Biochemist: The target is bacterial 8-oxo-dGTP diphosphatase: MKRMKIATAAIISRNGKYLIAKRKVGGIVGGKWEFPGGKVDGDESPKGALARELNEELDINANVGEIFDEHVHRYSTGTIKCLAYKIDFFTGKIELKEHDELRWVFPREFDKIDFVGNDKPICKKIRKLYS

The starting minibinder is: DELEELERQAEDMDAGELLARLSALAPLFSLEEQRKFRRRMRRIGRVAKNAVEVLRFVADVVMDLTTSADVKEAMSQAIKRILRENRRRRGGGR

Modelled complex:
């Protein structure tokens, strides 16, 4: 039996900048940066899970658009499929609820930012759009 | 399958030893996840009959608790190291 889980990430852009969030301290990824998102639970669709996670983490109601990137990562414990979606628009004011910091950054700044491993392929793809 | 290979390597390892070594990896996880990890590991200690079951149940726990590539890679490398060390003890004499 293969163990597979799906993780989602939100690509939220504004005026060429992208929203990233700093994880709370603790563990080996504490203090690293990520695109907001989370796991798909139960029978949720990936887009539904991402909308739920954005509401829980940022207090926004997001319209989840088309897929931006998909990566599959295999580990001894199982497989993770990472799905990044563009966010077409959202309502509500972004609130800092589950992260230590939020930042709007240009892609040229990504090299100076300590991203979690899951999101490094996303960073590379975004950078490629501006090269 | 990589987990199946690791399970074969674990067949002759002491279940309590494997569980103890894997339980010591709780600090890899976020603070909230650490509490859940420790609770799940205690349950494994009550129900697992051998090291193969320990590995199998721990894999489920890791997949349930986190989607972090960093944590999963660290856990995978730790499991490989633990099993390699066990083989060296058996193969190289004791």
């Amino acid at each position: 039996m293969k163990r597979m889980k799906i993780a989602t990430a939100a690509i939220i852009s504004r005026n060429g900048k992208y929203l990233i969030a700093k994880r709370k301290v603790g563990g080996i990824v504490g203090g690293k940066w990520e695109f907001p998102g989370g796991k798909v639970d139960g029978d949720e669709s990936p887009k539904g899970a991402l909308a739920r996670e954005l509401n829980e983490e940022l207090d926004i109601n997001a319209n989840v658009g088309e897929i931006f990137d998909e990566h599959v990562h295999r580990y001894s414990t199982g497989t993770i499929k990472c799905l990044a979606y563009k966010i077409d628009f959202f309502t509500g004011k972004i609130e800092l609820k589950e992260h230590d910091e939020l930042r709007w950054v240009f892609p040229r700044e990504f090299d100076k930012i300590d991203f979690v491993g899951n999101d490094k392929p996303i960073c590379k793809k975004i950078r490629k759009l501006y090269s | 399958d990589e987990l199946e290979e690791l399970e074969r390597q674990a067949e002759d390892m002491d279940a309590g030893e494997l569980l103890a070594r894997l339980s010591a990896l709780a600090p890899l996880f976020s603070l909230e996840e650490q509490r859940k990890f420790r609770r799940r590991m205690r349950r494994i200690g009550r129900v697992a009959k051998n090291a193969v079951e320990v590995l199998r149940f721990v894999a489920d726990v890791v997949m349930d608790l986190t989607t972090s590539a960093d944590v999963k890679e660290a856990m995978s490398q730790a499991i490989k190291r633990i099993l390699r060390e066990n083989r060296r003890r058996r193969g190289g004499g004791r």

Structural biologist: Every structure here, and every gain, loss or tie in binding, is computed rather than measured.

Biochemist: Binder Val62 rests against target Thr77, while binder Asp64 forms a salt bridge with target Lys5 and a backbone hydrogen bond to Lys39. Could V62S/D64W cost the binder some of its grip?

Structural biologist: Yes, the predicted grip loosens sharply, and no reliable pose emerges. Losing the charge pair and some packing may both contribute.

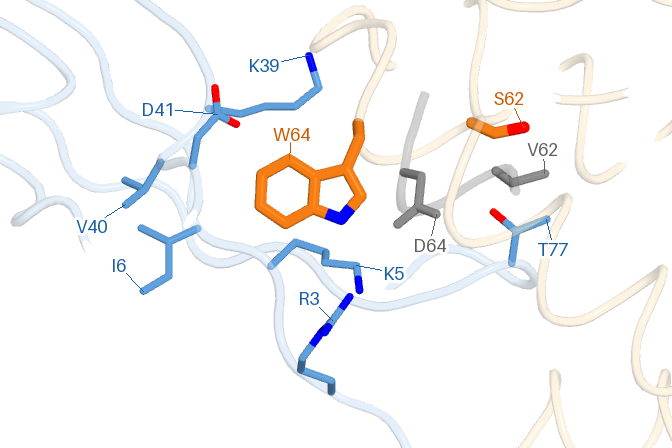
V62S/D64W near target Lys5, Lys39 and Thr77, with old side chains gray, new ones orange and target residues blue. In every panel, a dashed line is a polar contact in that particular model; the text counts only contacts that most of the models share.

Biochemist: Binder Glu2 hydrogen-bonds to target Ser76, and binder Phe29 pairs backbones with target Gly27. Does E2R/F29E sacrifice binding strength?

Structural biologist: Yes, a great deal of predicted strength. The binder cannot be placed with confidence, so the cause is unclear.

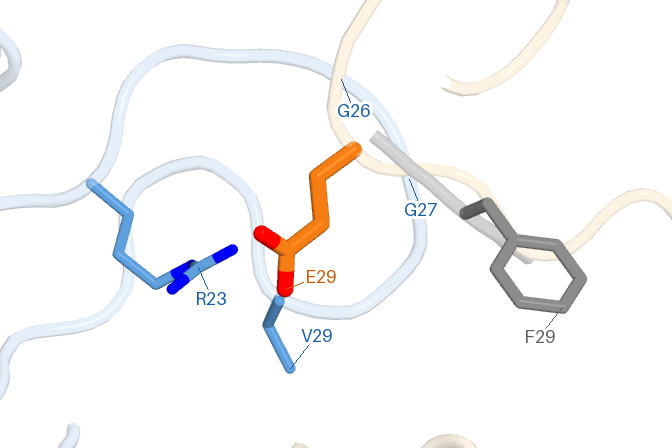
F29E, laid onto the earlier pose, near target Gly26 and Gly27.

Biochemist: Binder Gln34 grazes target Gly27. Binder Asp70 lies against target Ile28 and Val29 and hydrogen-bonds to the Gly117 backbone. What happens to affinity with Q34K/D70Y?

Structural biologist: Predicted affinity falls steeply, again without a trustworthy pose. Tyrosine may be too bulky for the aspartate's niche, though neither mutation is tested alone.

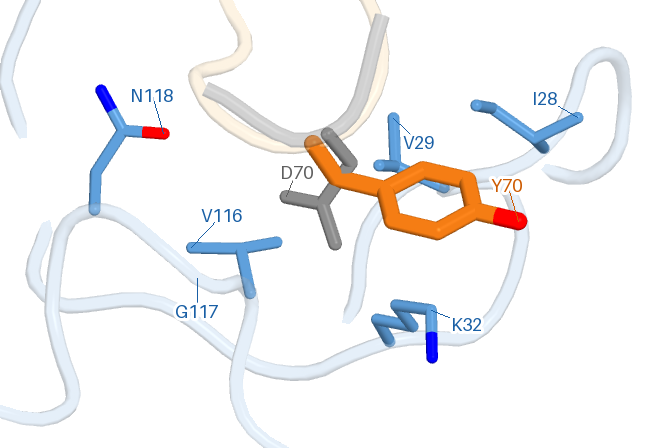
D70Y, laid onto the earlier pose, near target Ile28, Val29 and Gly117.

Biochemist: Binder Leu28 touches target Ile28 and pairs with its backbone, while binder Lys80 skims target Ser76. How's binding affected by L28H/K80N?

Structural biologist: Very negatively, in the prediction. Both positions keep their contacts, but binder Glu2 loses its hydrogen bond and binder Met63 leaves target Ile80. Polar histidine may suit the target's isoleucine less well than leucine does.

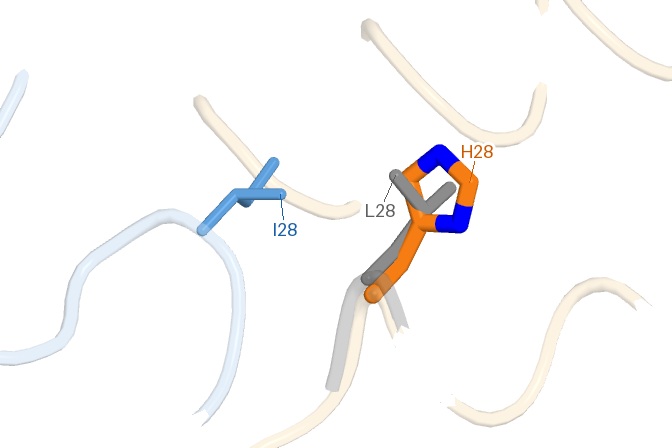
L28H beside target Ile28.

Biochemist: Binder Leu3 brushes target Arg3 and Ser76, and binder Ala69 meets target Asn118 through packing and a backbone hydrogen bond. What happens to binding in the L3M/A69V variant?

Structural biologist: It is predicted to go up, making this the best design so far. Binder Val69 keeps the bond and adds packing against target His73 and Gly117, while binder Met3 stays peripheral. Binder Asp64 also gains a salt bridge to target Arg3. These additions may outweigh contacts lost elsewhere.

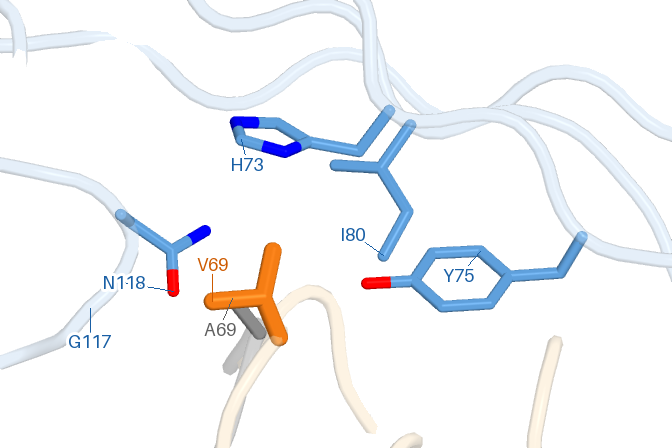
A69V near target His73, Gly117 and Asn118.

Biochemist: In that design, binder Lys72 lies against target Tyr75 and Ile80. Does V69A/K72L, which also undoes the new valine, hold on more tightly?

Structural biologist: Seemingly yes: predicted binding improves, and the best design so far now carries L3M/K72L. Binder Ala69 gives up target His73, Leu72 keeps the lysine's partners, and binder Met63 gains packing against target Thr79 and Ile80. Leucine plausibly suits this hydrophobic patch better than a charged side chain.

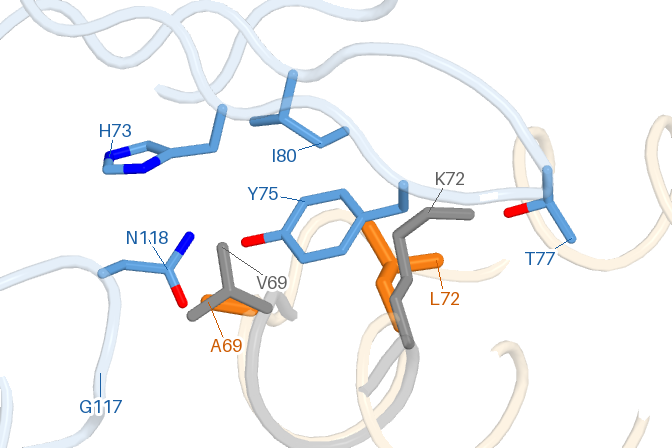
V69A/K72L near target Tyr75, Ile80 and Asn118.

Biochemist: Binder Thr67, in a loop, nestles against target Ala7, Lys39 and Ile80, with a backbone hydrogen bond to Asn118. Binder Asp70 still bonds to target Gly117. Could T67W/D70S cost some grip?

Structural biologist: Yes, the modelled grip loosens greatly. Both bonds disappear, and the tryptophan trades target Ile80 for Lys5 and Ile6. Its bulk may displace the loop, while serine may be too short to replace aspartate.

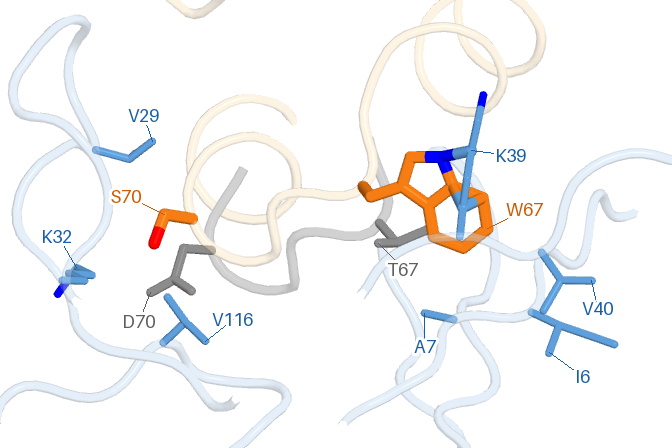
T67W/D70S near target Ala7, Val29 and Lys39.

Biochemist: Binder Ser30 lightly touches target Arg23, Gly26 and Gly27. Does S30P/T67I, replacing that same threonine, sacrifice strength?

Structural biologist: Yes, predicted strength drops severely. Binder Pro30 stays marginal, and Ile67 finds no lasting target contact. The loop may need threonine's small, polar side chain, although proline could contribute to the loss.

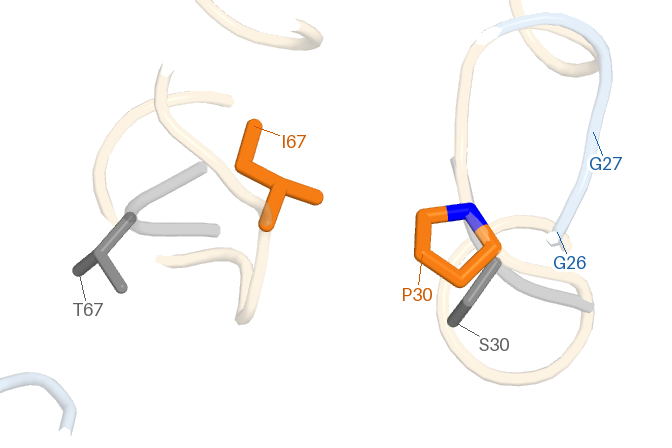
S30P/T67I, with the old binder laid onto the new pose, and target Gly26 and Gly27.

Biochemist: Binder Met3 skirts target Arg3, and binder Ser76 hydrogen-bonds to the backbone and side chain of the target's own Ser76. What happens to affinity with M3E/S76D?

Structural biologist: Computed affinity holds about steady, so neither mutation is kept. Binder Glu3 forms a salt bridge with target Arg3, and binder Asp76 retains both bonds and touches target Tyr75. Losing binder Glu2's hydrogen bond may offset these gains.

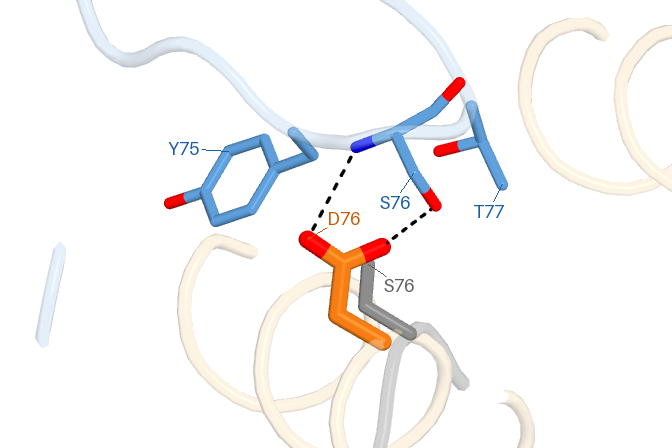
S76D near target Tyr75 and Ser76.

Biochemist: Binder Ala59 sits against target Arg3 and Thr77, while binder Ala74 just reaches target Ile28. How's binding affected by A59D/A74W?

Structural biologist: Predicted binding suffers badly. The aspartate pairs with target Arg3 and the tryptophan leans on target Ile28, but binder Met63 loses target Thr79 and Ile80. The new contacts may come at the expense of central packing.

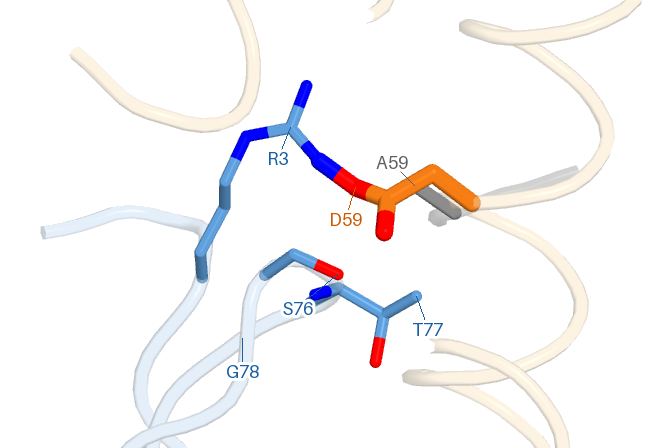
A59D near target Arg3 and Thr77.

Biochemist: Binder Leu65 grazes target Lys39, and binder Leu72 covers target Tyr75 and Ile80. What happens to binding in L65H/L72F?

Structural biologist: It is expected to go far down. Binder His65 has no stable contact. Binder Phe72 keeps both partners, but Met63 loses target Thr77, Thr79 and Ile80, so the larger ring may crowd the methionine.

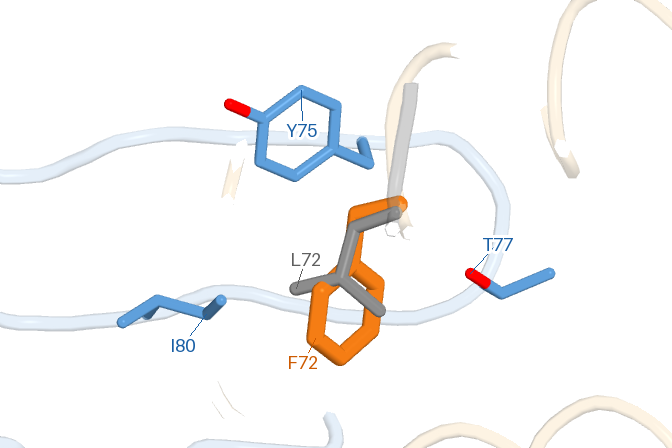
L72F near target Tyr75 and Ile80.

Biochemist: Binder Asp60 and Asp64 form salt bridges with target Arg3 and Lys5, respectively. Does D60V/D64L hold on more tightly?

Structural biologist: Seemingly not; its predicted grip loosens. Binder Leu64 makes a backbone hydrogen bond to target Lys39, but both bridges vanish, suggesting that this basic target strand prefers acidic partners.

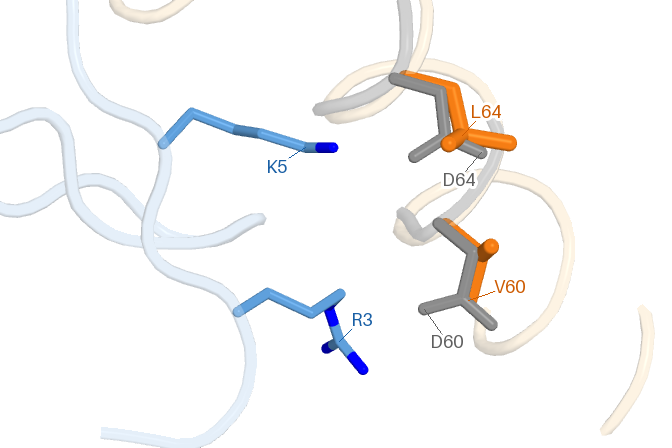
D60V/D64L near target Arg3 and Lys5.

Biochemist: Binder Ser76 has its hydrogen bonds to target Ser76, while binder Gly91 has no steady partner. Could S76L/G91R cost some grip?

Structural biologist: Yes, the computed grip loosens. Binder Arg91 remains unengaged, and Leu76 only brushes target Ser76. Leucine's side chain cannot hydrogen-bond, which probably contributes.

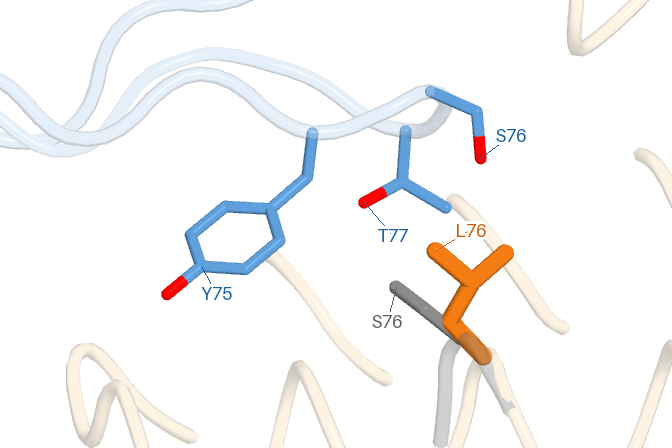
S76L near target Ser76 and Thr77.

Biochemist: Binder Leu28 contacts target Ile28, and binder Ala69 contacts target Gly117 and Asn118. Does L28H/A69V sacrifice strength?

Structural biologist: Yes, predicted strength declines. The valine adds target His73 and Tyr75, and the histidine keeps its contacts, but binder Glu2 and Ser76 each lose a bond to target Ser76. Both designs containing L28H lose ground, whereas A69V appears in an improved one, so histidine is the likelier cause.

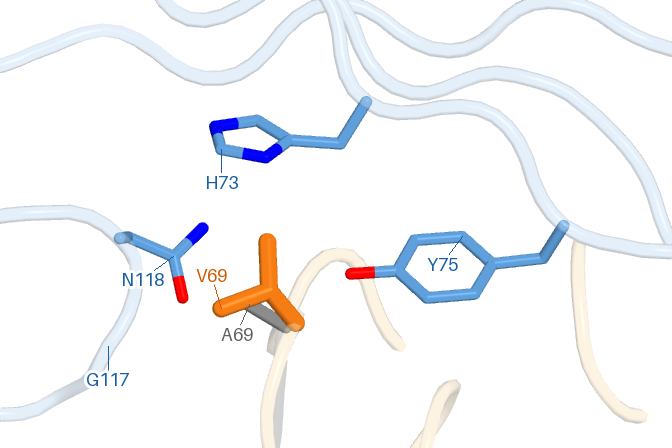
A69V near target His73, Tyr75 and Asn118.

Biochemist: Binder Ser30 skims target Arg23, Gly26 and Gly27, and binder Phe57 makes no consistent target contact. What happens to affinity with S30A/F57R?

Structural biologist: Predicted affinity is about level, and the best design so far stands. Contacts are unchanged, suggesting that neither side chain does much at the interface.

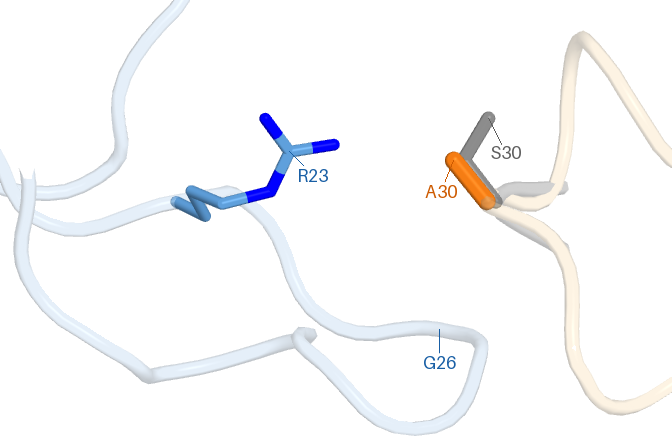
S30A near target Arg23 and Gly26.

Biochemist: Binder Met3 brushes target Arg3, Ser76 and Thr77, and binder Pro27 grazes target Gly27 and Ile28. How's binding affected by M3L/P27S?

Structural biologist: It isn't, really, in the prediction, and neither mutation is kept. Both positions remain marginal, which suggests that the methionine is dispensable.

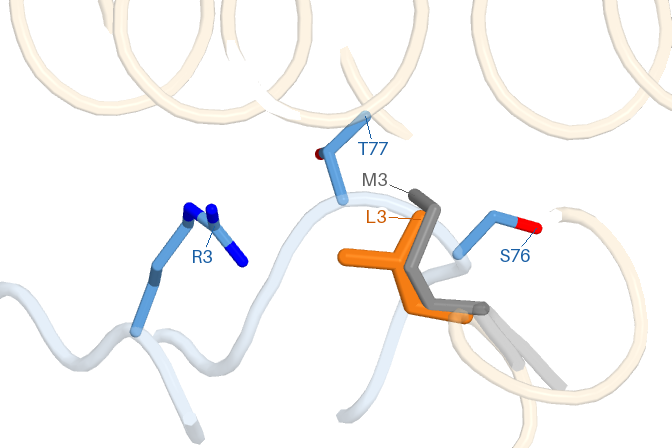
M3L near target Arg3 and Ser76.

Biochemist: Binder Met63 lies across target Arg3, Lys5 and Thr77 through Ile80, while binder Ala69 bonds to target Asn118 through its backbone. What happens to binding in M63F/A69P?

Structural biologist: It is predicted to drop sharply. The phenylalanine keeps the methionine's partners, but binder Pro69 bonds to target Tyr75 instead of Asn118, and binder Glu2 leaves target Ser76. Proline's missing backbone NH or the rigid aromatic ring could be responsible.

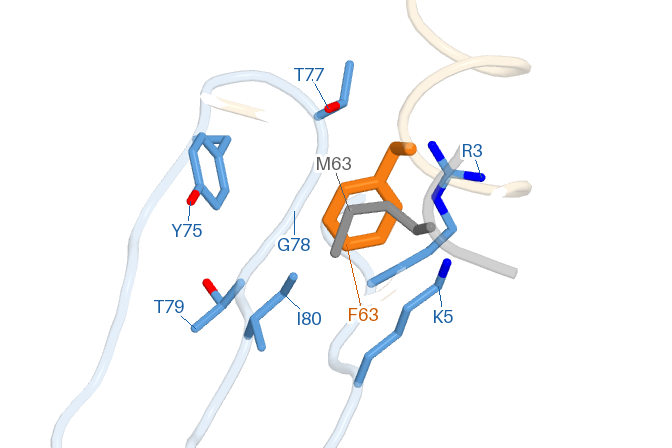
M63F near target Arg3, Lys5 and Ile80.

Biochemist: Binder Ala59 adjoins target Arg3 and Thr77, and binder Thr67 reaches target Ala7, Lys39, Ile80 and Asn118. Does A59R/T67L hold on more tightly?

Structural biologist: Seemingly not; its modelled grip is far looser. The arginine bonds to target Ser76's backbone but leaves Arg3, and the leucine loses target Ile80. Both sites may prefer small residues, and target Arg3 could repel the added charge.

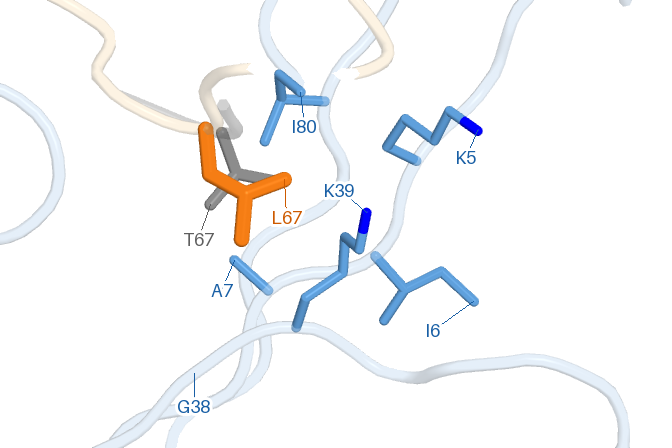
T67L near target Ala7, Lys39 and Ile80.

Biochemist: Binder Arg56 makes a backbone hydrogen bond to target Arg3, and binder Met63 spans the target's Arg3 and Ile80 strands. Could R56Y/M63T cost some grip?

Structural biologist: Yes, the predicted loss is large. The tyrosine loses that bond, and the threonine reaches only target Arg3 and Lys5. It is probably too short to span both strands.

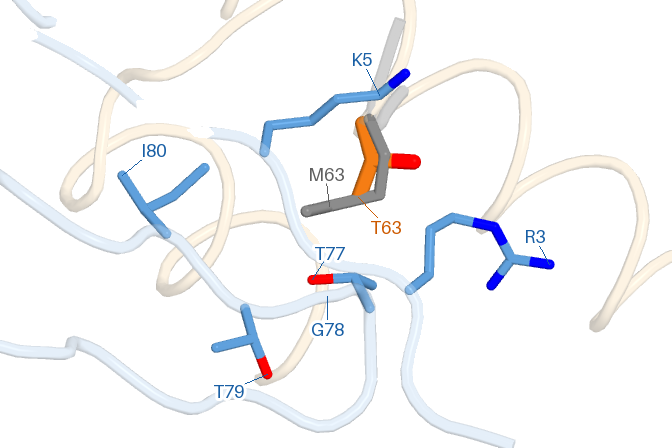
M63T near target Arg3, Lys5 and Ile80.

Biochemist: Which design is best overall?

Structural biologist: The one carrying L3M/K72L, predicted to bind far better than the start: DEMEELERQAEDMDAGELLARLSALAPLFSLEEQRKFRRRMRRIGRVAKNAVEVLRFVADVVMDLTTSADVLEAMSQAIKRILRENRRRRGGGR

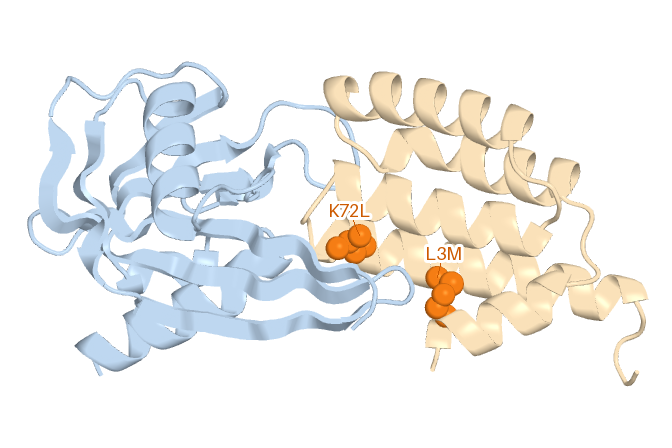
The final complex, with the target pale blue, the binder pale orange and L3M/K72L as orange spheres.

Biochemist: What does this target want from a binder?

Structural biologist: The predictions favor aliphatic packing around target Ile80, from a long, flexible Met63 and from Leu72, which also meets target Tyr75. They favor acidic binder residues at 60 and 64 opposite target Arg3 and Lys5, and a hydrogen-bonding side chain at binder position 76. Binder Thr67, a compact residue at 69 and Asp70 engage target Gly117 and Asn118, while binder Leu28 pairs with target Ile28.

Since the mutations come in pairs, these individual preferences are inferences. On the binder, the predictions argue against larger residues at 59 and 67, aromatic rings at 63, 64, 70 and 72, histidine at 28, proline at 69, and adding contacts at the cost of Met63's packing.